# Mutating a nanobody against a Saprospiraceae AbrB/MazE/SpoVT family protein

The target is a protein from a Saprospiraceae bacterium that contains an AbrB/MazE/SpoVT family DNA-binding domain. The sequence here may represent just one domain of it.

Target: MKLRTNKNSLRLRLSQKEVASFQQYGSIEECVNFSDQNSDCLRYSLIQADHEQISVTFINNHIRVYVPLAIASKWFADDQIGFDARILLKGEDYLYVLVEKDYQCLVDRPNEDESNNFPNPNAAKC

Starting nanobody (VHH): EVQLVESGGGVVQPGGSLRLSCVASRINFRLRIMAWYRQTPGNQRDWLATINTRGLTGYADSVKGRFTVSRDNAKNTVYLQMNSLRPEDTALYYCRDMIKRYWGQGTLVTVSS

Modelled complex:
Amino acid sequence: MKLRTNKNSLRLRLSQKEVASFQQYGSIEECVNFSDQNSDCLRYSLIQADHEQISVTFINNHIRVYVPLAIASKWFADDQIGFDARILLKGEDYLYVLVEKDYQCLVDRPNEDESNNFPNPNAAKC
Amino acid sequence: EVQLVESGGGVVQPGGSLRLSCVASRINFRLRIMAWYRQTPGNQRDWLATINTRGLTGYADSVKGRFTVSRDNAKNTVYLQMNSLRPEDTALYYCRDMIKRYWGQGTLVTVSS
């Protein structure tokens, strides 16, 4: 599961196997170790939840993205690439959250393993 | 090949209750996410409820507090308990295996006085 951030945003990209695992088990999690100390681990998870809206928590170095079952179900059932939300903060500030399927690209990406990405429905473009 | 068979539909008075069943065959049912939808003539199928592999449930606002989804993995069956039925609940009700994107044939529920 790929984590990307740009400004005040979170982007999660899931391979075909990772989407299947998320669908089957209700959650998927990655851990990035920064040192040999257990406290120096960043965890990030995508979690199916009984919520009305997409929400995010960051507690104890753990990013949790909660996805309502309605949104997850539609995403599993449709050819939908992804879904997003704007999580309101103070004033006019927000956290932008994007979750999407990681499609295989016809253009070579020598620094990425695309073997488990979804088949590109727009195969002429990447 | 997955087959989904809905049953338990019928005619009921407003305020009444029905229990729908959906029996799945030729799948590892305990590993599947199951959902209920309904459709009125001329409209898209509306999502109602989902139950994941761990038994976590979610509901559309229109049915929350009145409908309950449950599953029996030993019987390969998902249920929709419908209470406090209203005339606007009249529809063809479908179950769905969310992994295979397969639909059942539906069961008709009519709520009328």

The site is largely helical. One stretch of the target supplies A20, Q23, Q24 and Y25, and another supplies L69, A70, S73, F76 and A77. Strand residues Q48, A49 and K101 add to the surface, as do loops bearing G26 and the acidic D50, E52, D78 and D79.

The starting nanobody meets this site with all three CDRs and some framework: its W47 rests on target A70, its T50 hydrogen-bonds to target S73, and its K64 forms a salt bridge with target E52. Numbering is sequential along each chain, with no antibody scheme applied.

All structures and binding changes here come from computation, and none has been measured in the lab. Mutations are always in the nanobody, and each mutant is compared with the parent, meaning the best design up to that point.

## I33->S and N52->T

Together, I33->S and N52->T are predicted to weaken binding. In the parent, CDR1's I33 packs against target Q23 and F76, while CDR2's N52 only grazes target Q48. The mutant cannot be placed reliably, so its contacts are unknown. A small, polar serine plausibly covers F76 less well, but the two effects cannot be separated. Neither mutation is kept.

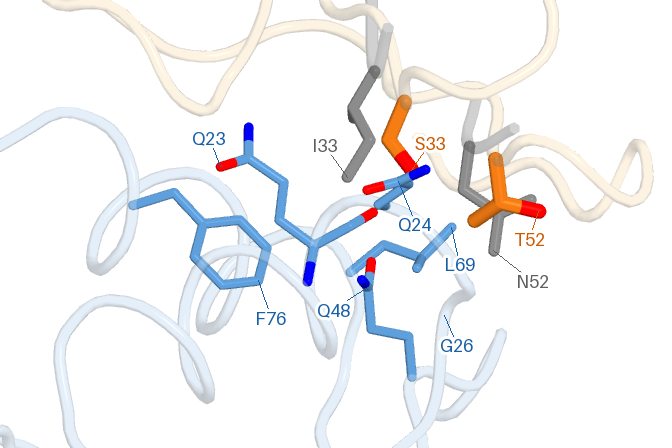
I33->S and N52->T near target Q23, Q48 and F76, with old side chains in gray, new ones in orange and target residues in blue. Only one of the repeated predictions is pictured each time, with dashes for its possible hydrogen bonds; the discussion ignores those that don't recur across predictions.

## R54->E and I99->L

With R54->E and I99->L, the modelled interaction gets weaker. R54 in CDR2 lies against target Y25, and I99 in CDR3 against target Q23. Glutamate reverses a charge beside an aromatic ring, which generally prefers a cation on its face, while leucine only moves a branch point. The reversal looks the likelier cause, though the mutant's pose is too uncertain to check. The parent stays.

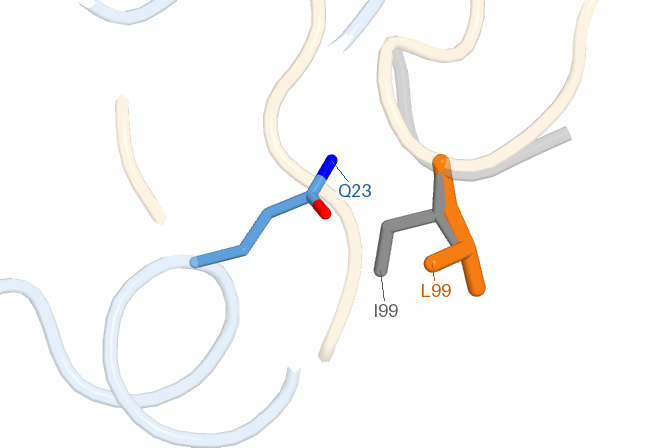
I99->L beside target Q23, with the mutant overlaid on the parent's pose.

## L31->F and G58->N

The pair L31->F and G58->N is predicted to weaken binding. CDR1's L31 packs on target Q24, and CDR2's G58 just brushes target L69. Both replacements add bulk, and losing glycine also restricts the backbone. Either could disturb the fit, but no dependable pose emerges, and both are dropped.

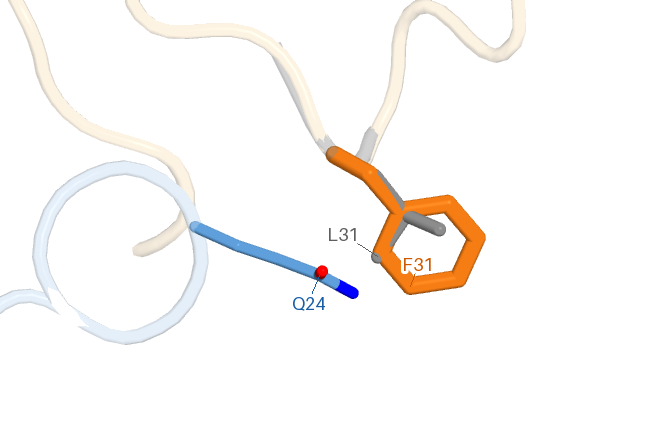
L31->F next to target Q24, shown on the parent's pose.

## L31->E and I33->W

Combining L31->E with I33->W gives a weaker modelled interaction. A charge replaces the leucine against target Q24, and a rigid double ring replaces the isoleucine against target Q23 and F76. Tryptophan is hydrophobic but may be too big here, although the unsettled pose leaves glutamate equally suspect. The parent is unchanged.

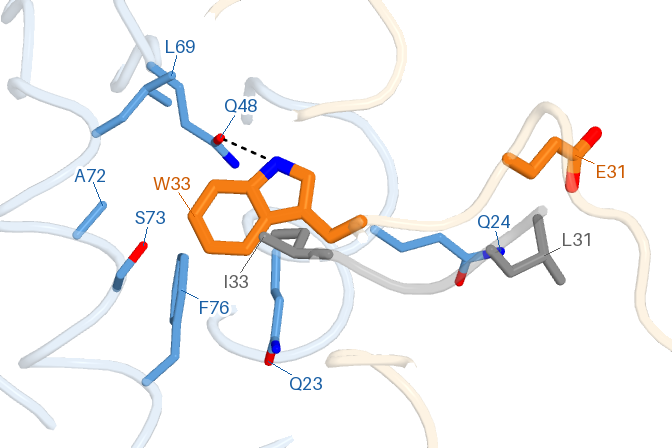
I33->W and L31->E among target residues including Q23, Q24, S73 and F76.

## M98->F and R101->K

Binding is predicted to weaken with M98->F and R101->K, both in CDR3. M98 packs on target S73. R101 lies along target A77 and D78, hydrogen-bonds to the A77 backbone and forms a salt bridge with target D79. Lysine keeps the charge but offers fewer hydrogen-bonding options, and phenylalanine is stiffer than methionine. The mutant has no trustworthy pose to tell these apart, and it is set aside.

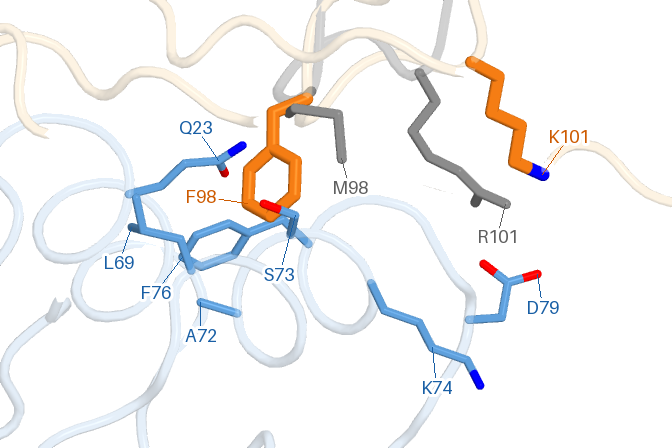
M98->F and R101->K superposed on the parent's pose, near target S73, F76 and D79.

## M98->F

On its own, M98->F also makes the modelled interaction weaker, again without a reliable pose. My inference is that the space against the helix at target S73 suits an aliphatic chain better than a broad ring. Since phenylalanine alone is enough for a loss, the previous mutant says little about lysine at 101. M98 stays in the parent.

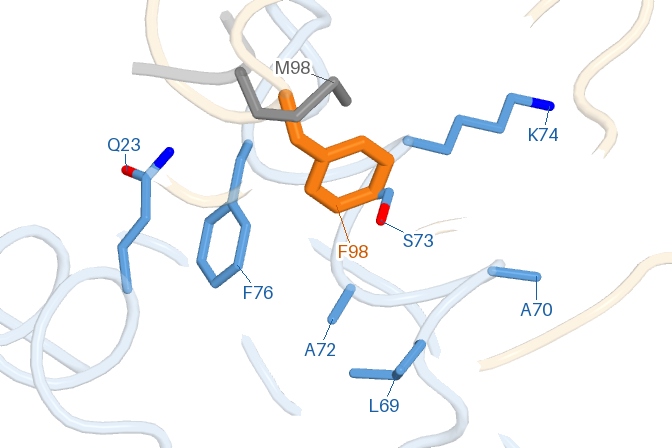
M98->F near target L69, S73 and F76, laid over the parent's pose.

## N52->F

N52->F is predicted to weaken binding. The parent's asparagine makes only marginal contact with target Q48, which might suggest spare room. Yet the phenylalanine mutant finds no convincing placement. The ring may crowd the site, and it cannot hydrogen-bond to a glutamine as an amide can. N52 is retained.

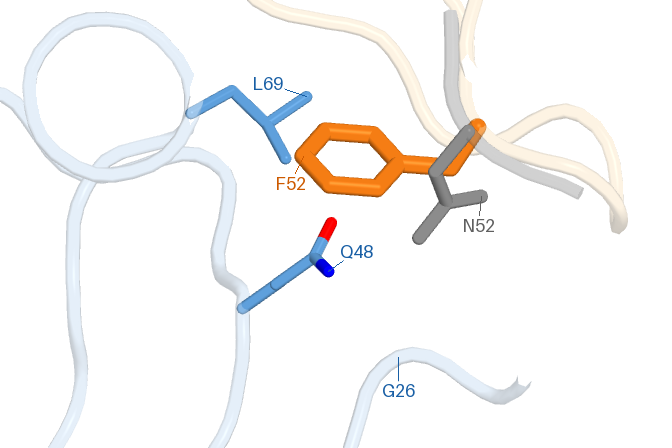
N52->F on the parent's pose, with target G26, Q48 and L69.

## I99->G and R101->N

The modelled interaction gets weaker when I99->G joins R101->N. Glycine removes the side chain that packs on target Q23 and probably loosens CDR3. Asparagine is neutral and much shorter than the arginine that reaches target D79. The pose is uncertain, so either or both could be responsible, and neither goes forward.

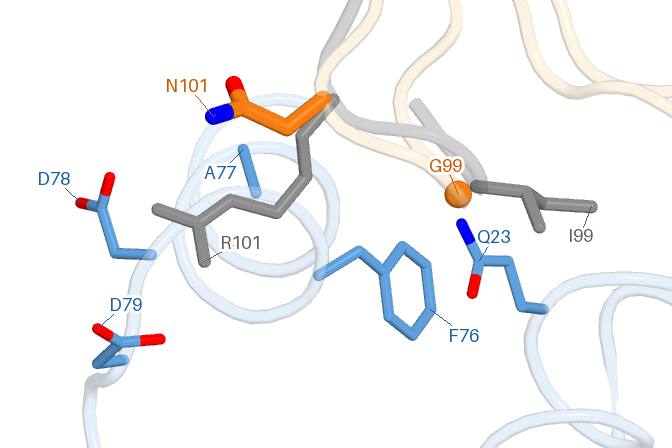
R101->N and I99->G overlaid on the parent's pose, beside target Q23, A77, D78 and D79.

## I33->N and M98->Y

I33->N with M98->Y is predicted to weaken binding. This mutant puts a polar residue where isoleucine meets target F76, and an aromatic ring where methionine meets target S73. Both resemble earlier changes, serine at 33 and phenylalanine at 98. The mutant's own contacts cannot be read with confidence, and the parent stands.

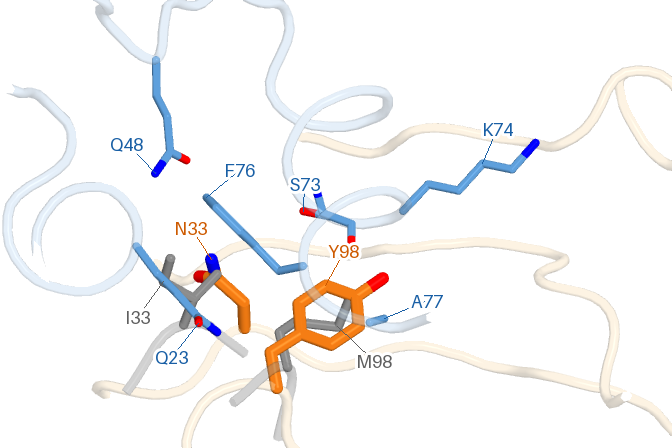
M98->Y and I33->N with target residues including Q23, S73, F76 and A77.

## T53->V

The single mutation T53->V weakens the modelled interaction. T53 in CDR2 packs on target Q24 and hydrogen-bonds to its backbone. Valine has nearly the same shape, with a methyl in place of the hydroxyl. Although the mutant's pose is unresolved, so close a substitution suggests that the hydroxyl matters. Threonine stays.

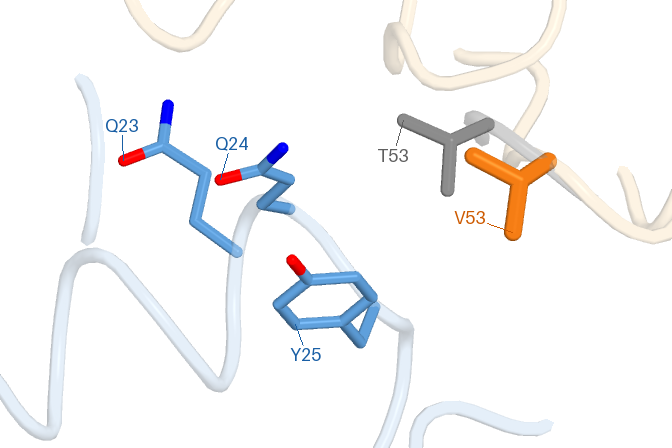
T53->V alongside target Q23, Q24 and Y25.

## R101->E

R101->E is predicted to weaken binding. Glutamate cannot reproduce arginine's salt bridge with target D79 or donate a side-chain hydrogen bond to the target A77 backbone, and it brings negative charge toward two aspartates. Repulsion and lost bonds are a reasonable explanation, though no firm pose confirms it. Arginine is kept.

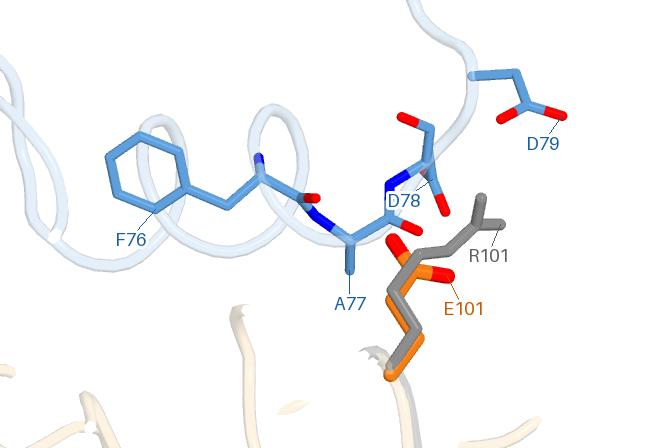
R101->E placed on the parent's pose, by target F76, A77, D78 and D79.

## L56->I and I99->V

With L56->I and I99->V, predicted binding is weaker. CDR2's L56 nestles among target Q48, A49 and L69, and isoleucine moves its branch closer to the backbone. Valine trims a carbon from the side chain against target Q23. Both changes preserve hydrophobicity, so shape or reach may be the issue, but the pose is too doubtful to say. Both are discarded.

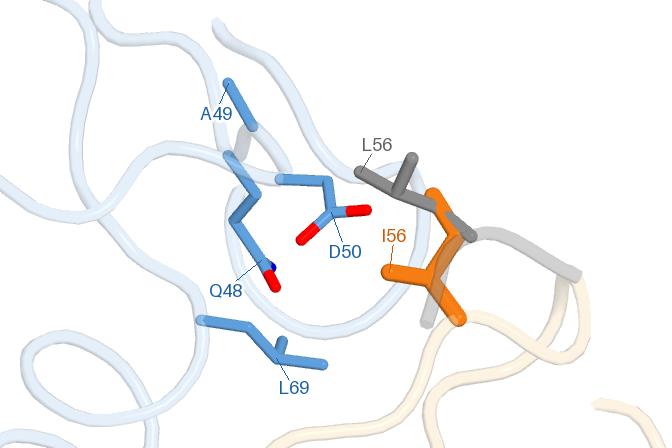
L56->I amid target Q48, A49, D50 and L69.

## R54->V

R54->V makes the modelled interaction weaker, and the mutant has no well-defined pose. Valine is probably too short to lie along target Y25 as arginine does. Like the earlier glutamate, it also gives up the positive charge and the side-chain hydrogen-bond donors, so length may be only part of it. R54 remains.

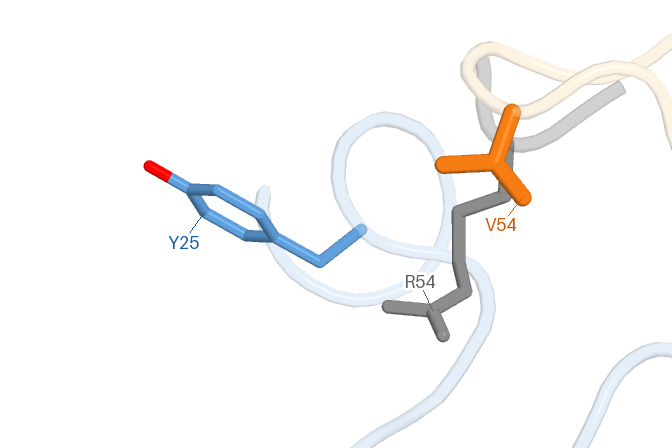
R54->V next to target Y25, superposed on the parent's pose.

## G58->R and R101->L

G58->R and R101->L together are predicted to weaken binding. A long, charged side chain appears where glycine skims target L69, while leucine removes the group that pairs with target D79. Overall charge is preserved, which hints that its location matters, though crowding at 58 could also explain the result. No secure pose is found, and the parent carries on.

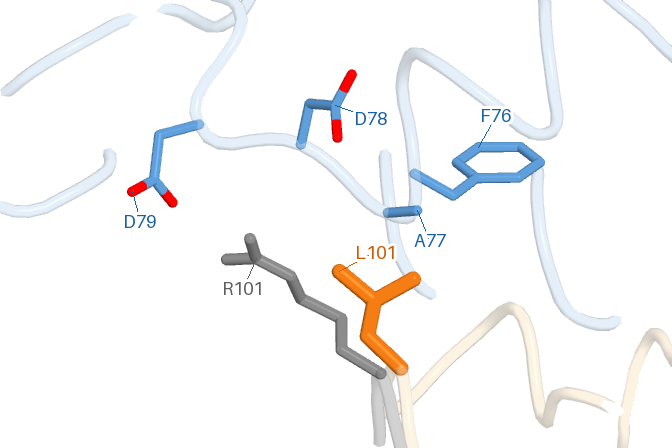
R101->L near target A77, D78 and D79, shown on the parent's pose.

## R32->Y

R32->Y is predicted to strengthen binding, and this mutant becomes the parent. Neither arginine nor tyrosine at this CDR1 position makes a consistent contact with the target, so the effect appears indirect.

Elsewhere, nanobody W47 gains packing on target S73, T50 on target L69, and I99 on target Q24. Nanobody I33 loses touch with target Q23, and D61 no longer sits close to the like-charged target E52. Tyrosine may alter how the loops sit, but the contacts do not reveal how.

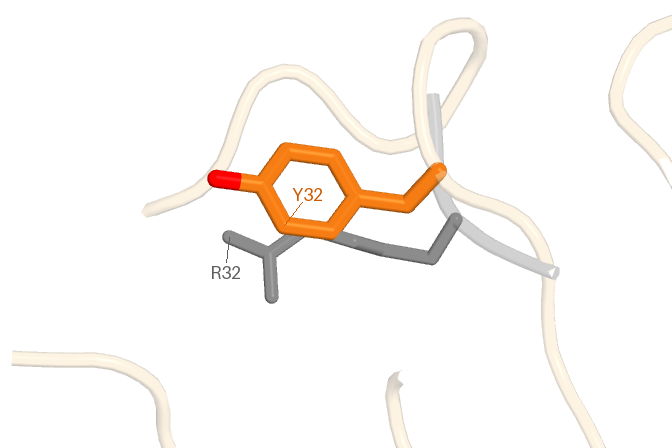
R32->Y, with no target residue near enough to be drawn.

## L31->A and R101->W

The modelled interaction gets much weaker with L31->A and R101->W. Alanine removes most of the side chain that packs on target Q24. In the current parent, nanobody R101 hydrogen-bonds to the backbone of target F76 and sits near the target's own K101, a like charge.

Tryptophan would relieve that repulsion, but it is rigid and poorly suited to replacing arginine's polar contacts. With no credible pose, the large loss cannot be divided between the mutations. The parent keeps L31 and R101.

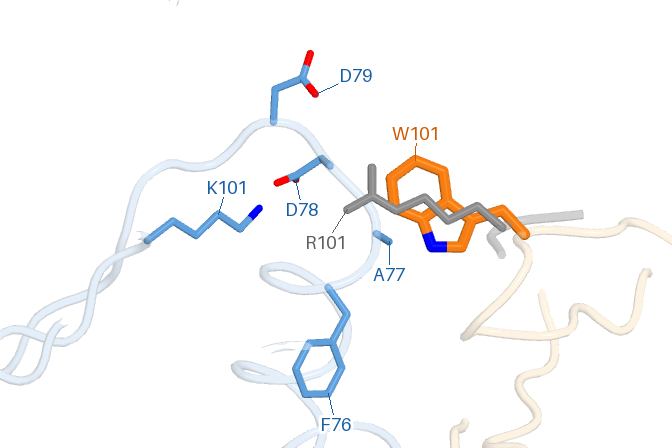
R101->W with target F76, A77, D78, D79 and K101.

## I33->M and I99->Y

I33->M with I99->Y is predicted to strengthen binding greatly, and both are carried forward. Methionine preserves isoleucine's packing on target F76 with a longer, more flexible chain. At 99, isoleucine touches target Q23 and Q24, whereas tyrosine packs on A20 and Q23. The ring apparently reaches further along the helix, a reach that leucine, valine and glycine would lack.

Nanobody R101 also gains packing on target A77 and a hydrogen bond to the D78 backbone. The W47 contact with target S73 and the T50 contact with target L69 disappear, and nanobody D61 is again close to target E52. Neither mutation is tested alone, so the credit belongs to the pair.

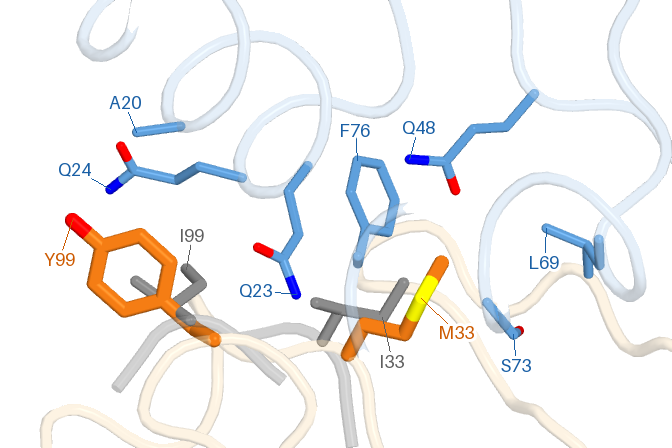
I33->M and I99->Y among target residues including A20, Q23, Q24 and F76.

## R96->F and M98->L

With R96->F and M98->L, the modelled interaction gets stronger, and both are kept. R96 in CDR3 hardly reaches target A77, but phenylalanine packs against it, a sensible partner for a small nonpolar side chain. Leucine retains methionine's packing on target S73 and A77 and its backbone hydrogen bond to target Q23, consistent with position 98 suiting an aliphatic residue.

Nanobody M33 adds contacts with target Q23 and Q48, and W47 regains target S73. The new ring contact is an attractive explanation, but leucine could equally help by letting its neighbours settle.

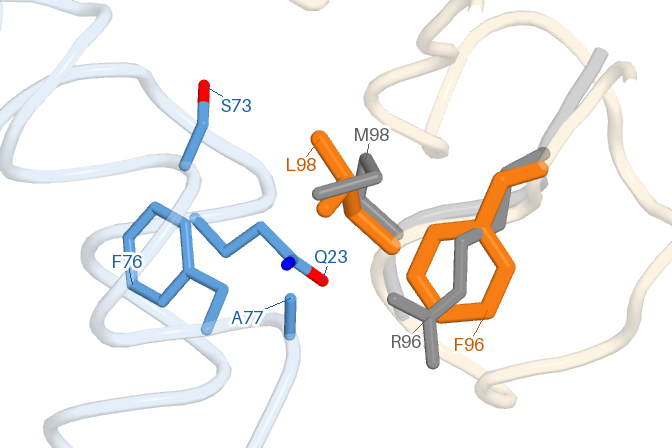
M98->L and R96->F beside target Q23, S73, F76 and A77.

## What this target wants from a binder

The best design overall carries R32->Y, I33->M, R96->F, M98->L and I99->Y. Its interface is modelled with confidence, and it is predicted to bind much more strongly than the starting nanobody.

Final nanobody: EVQLVESGGGVVQPGGSLRLSCVASRINFRLYMMAWYRQTPGNQRDWLATINTRGLTGYADSVKGRFTVSRDNAKNTVYLQMNSLRPEDTALYYCFDLYKRYWGQGTLVTVSS

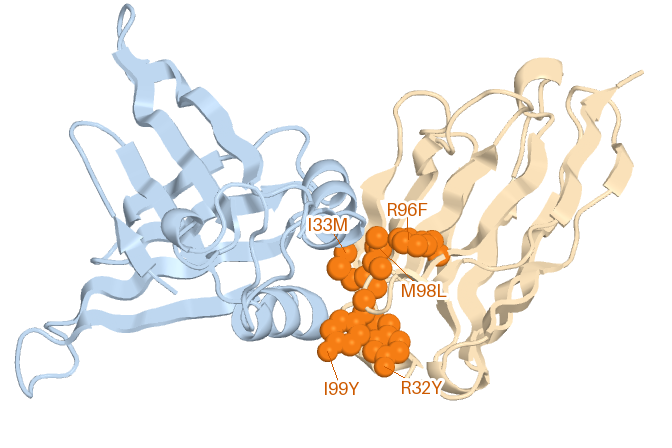
The whole final complex, with the target in pale blue, the nanobody in pale orange and side chains that differ from the start as orange spheres.

The predictions favor well-fitted, mostly nonpolar side chains against the target's helices. Nanobody M33 spans target Q23, Q48 and F76, L98 covers S73 and A77, and F96 adds packing on A77. Nanobody Y99 lies across target A20, Q23 and Q24, with hydrogen bonds to both glutamines. These residues arrive in pairs, so their individual worth is uncertain. Tyrosine at 32 is favored on its own, despite having no steady target contact.

Around this packing, the predictions favor keeping the polar partners. Nanobody T50 hydrogen-bonds to target S73, N52 to Q48, T53 to the Q24 backbone and R54 to the Y25 backbone. Nanobody R101 bonds to the target backbone at F76, A77 and D78 and forms a salt bridge with D79. Nanobody L56 packs on target A49, D50 and L69, while in the framework W47 rests on target A70 and S73 and K64 pairs with E52. Two like-charge approaches appear tolerated: nanobody D61 near target E52, and nanobody R101 near target K101.

The clearest things to avoid are those predicted to weaken binding by themselves: phenylalanine at 52 or 98, valine at 53 or 54, and glutamate at 101. Small polar residues or tryptophan at 33, and replacements at 31, 56 or 58, are disfavored only in combination, so those warnings are more tentative.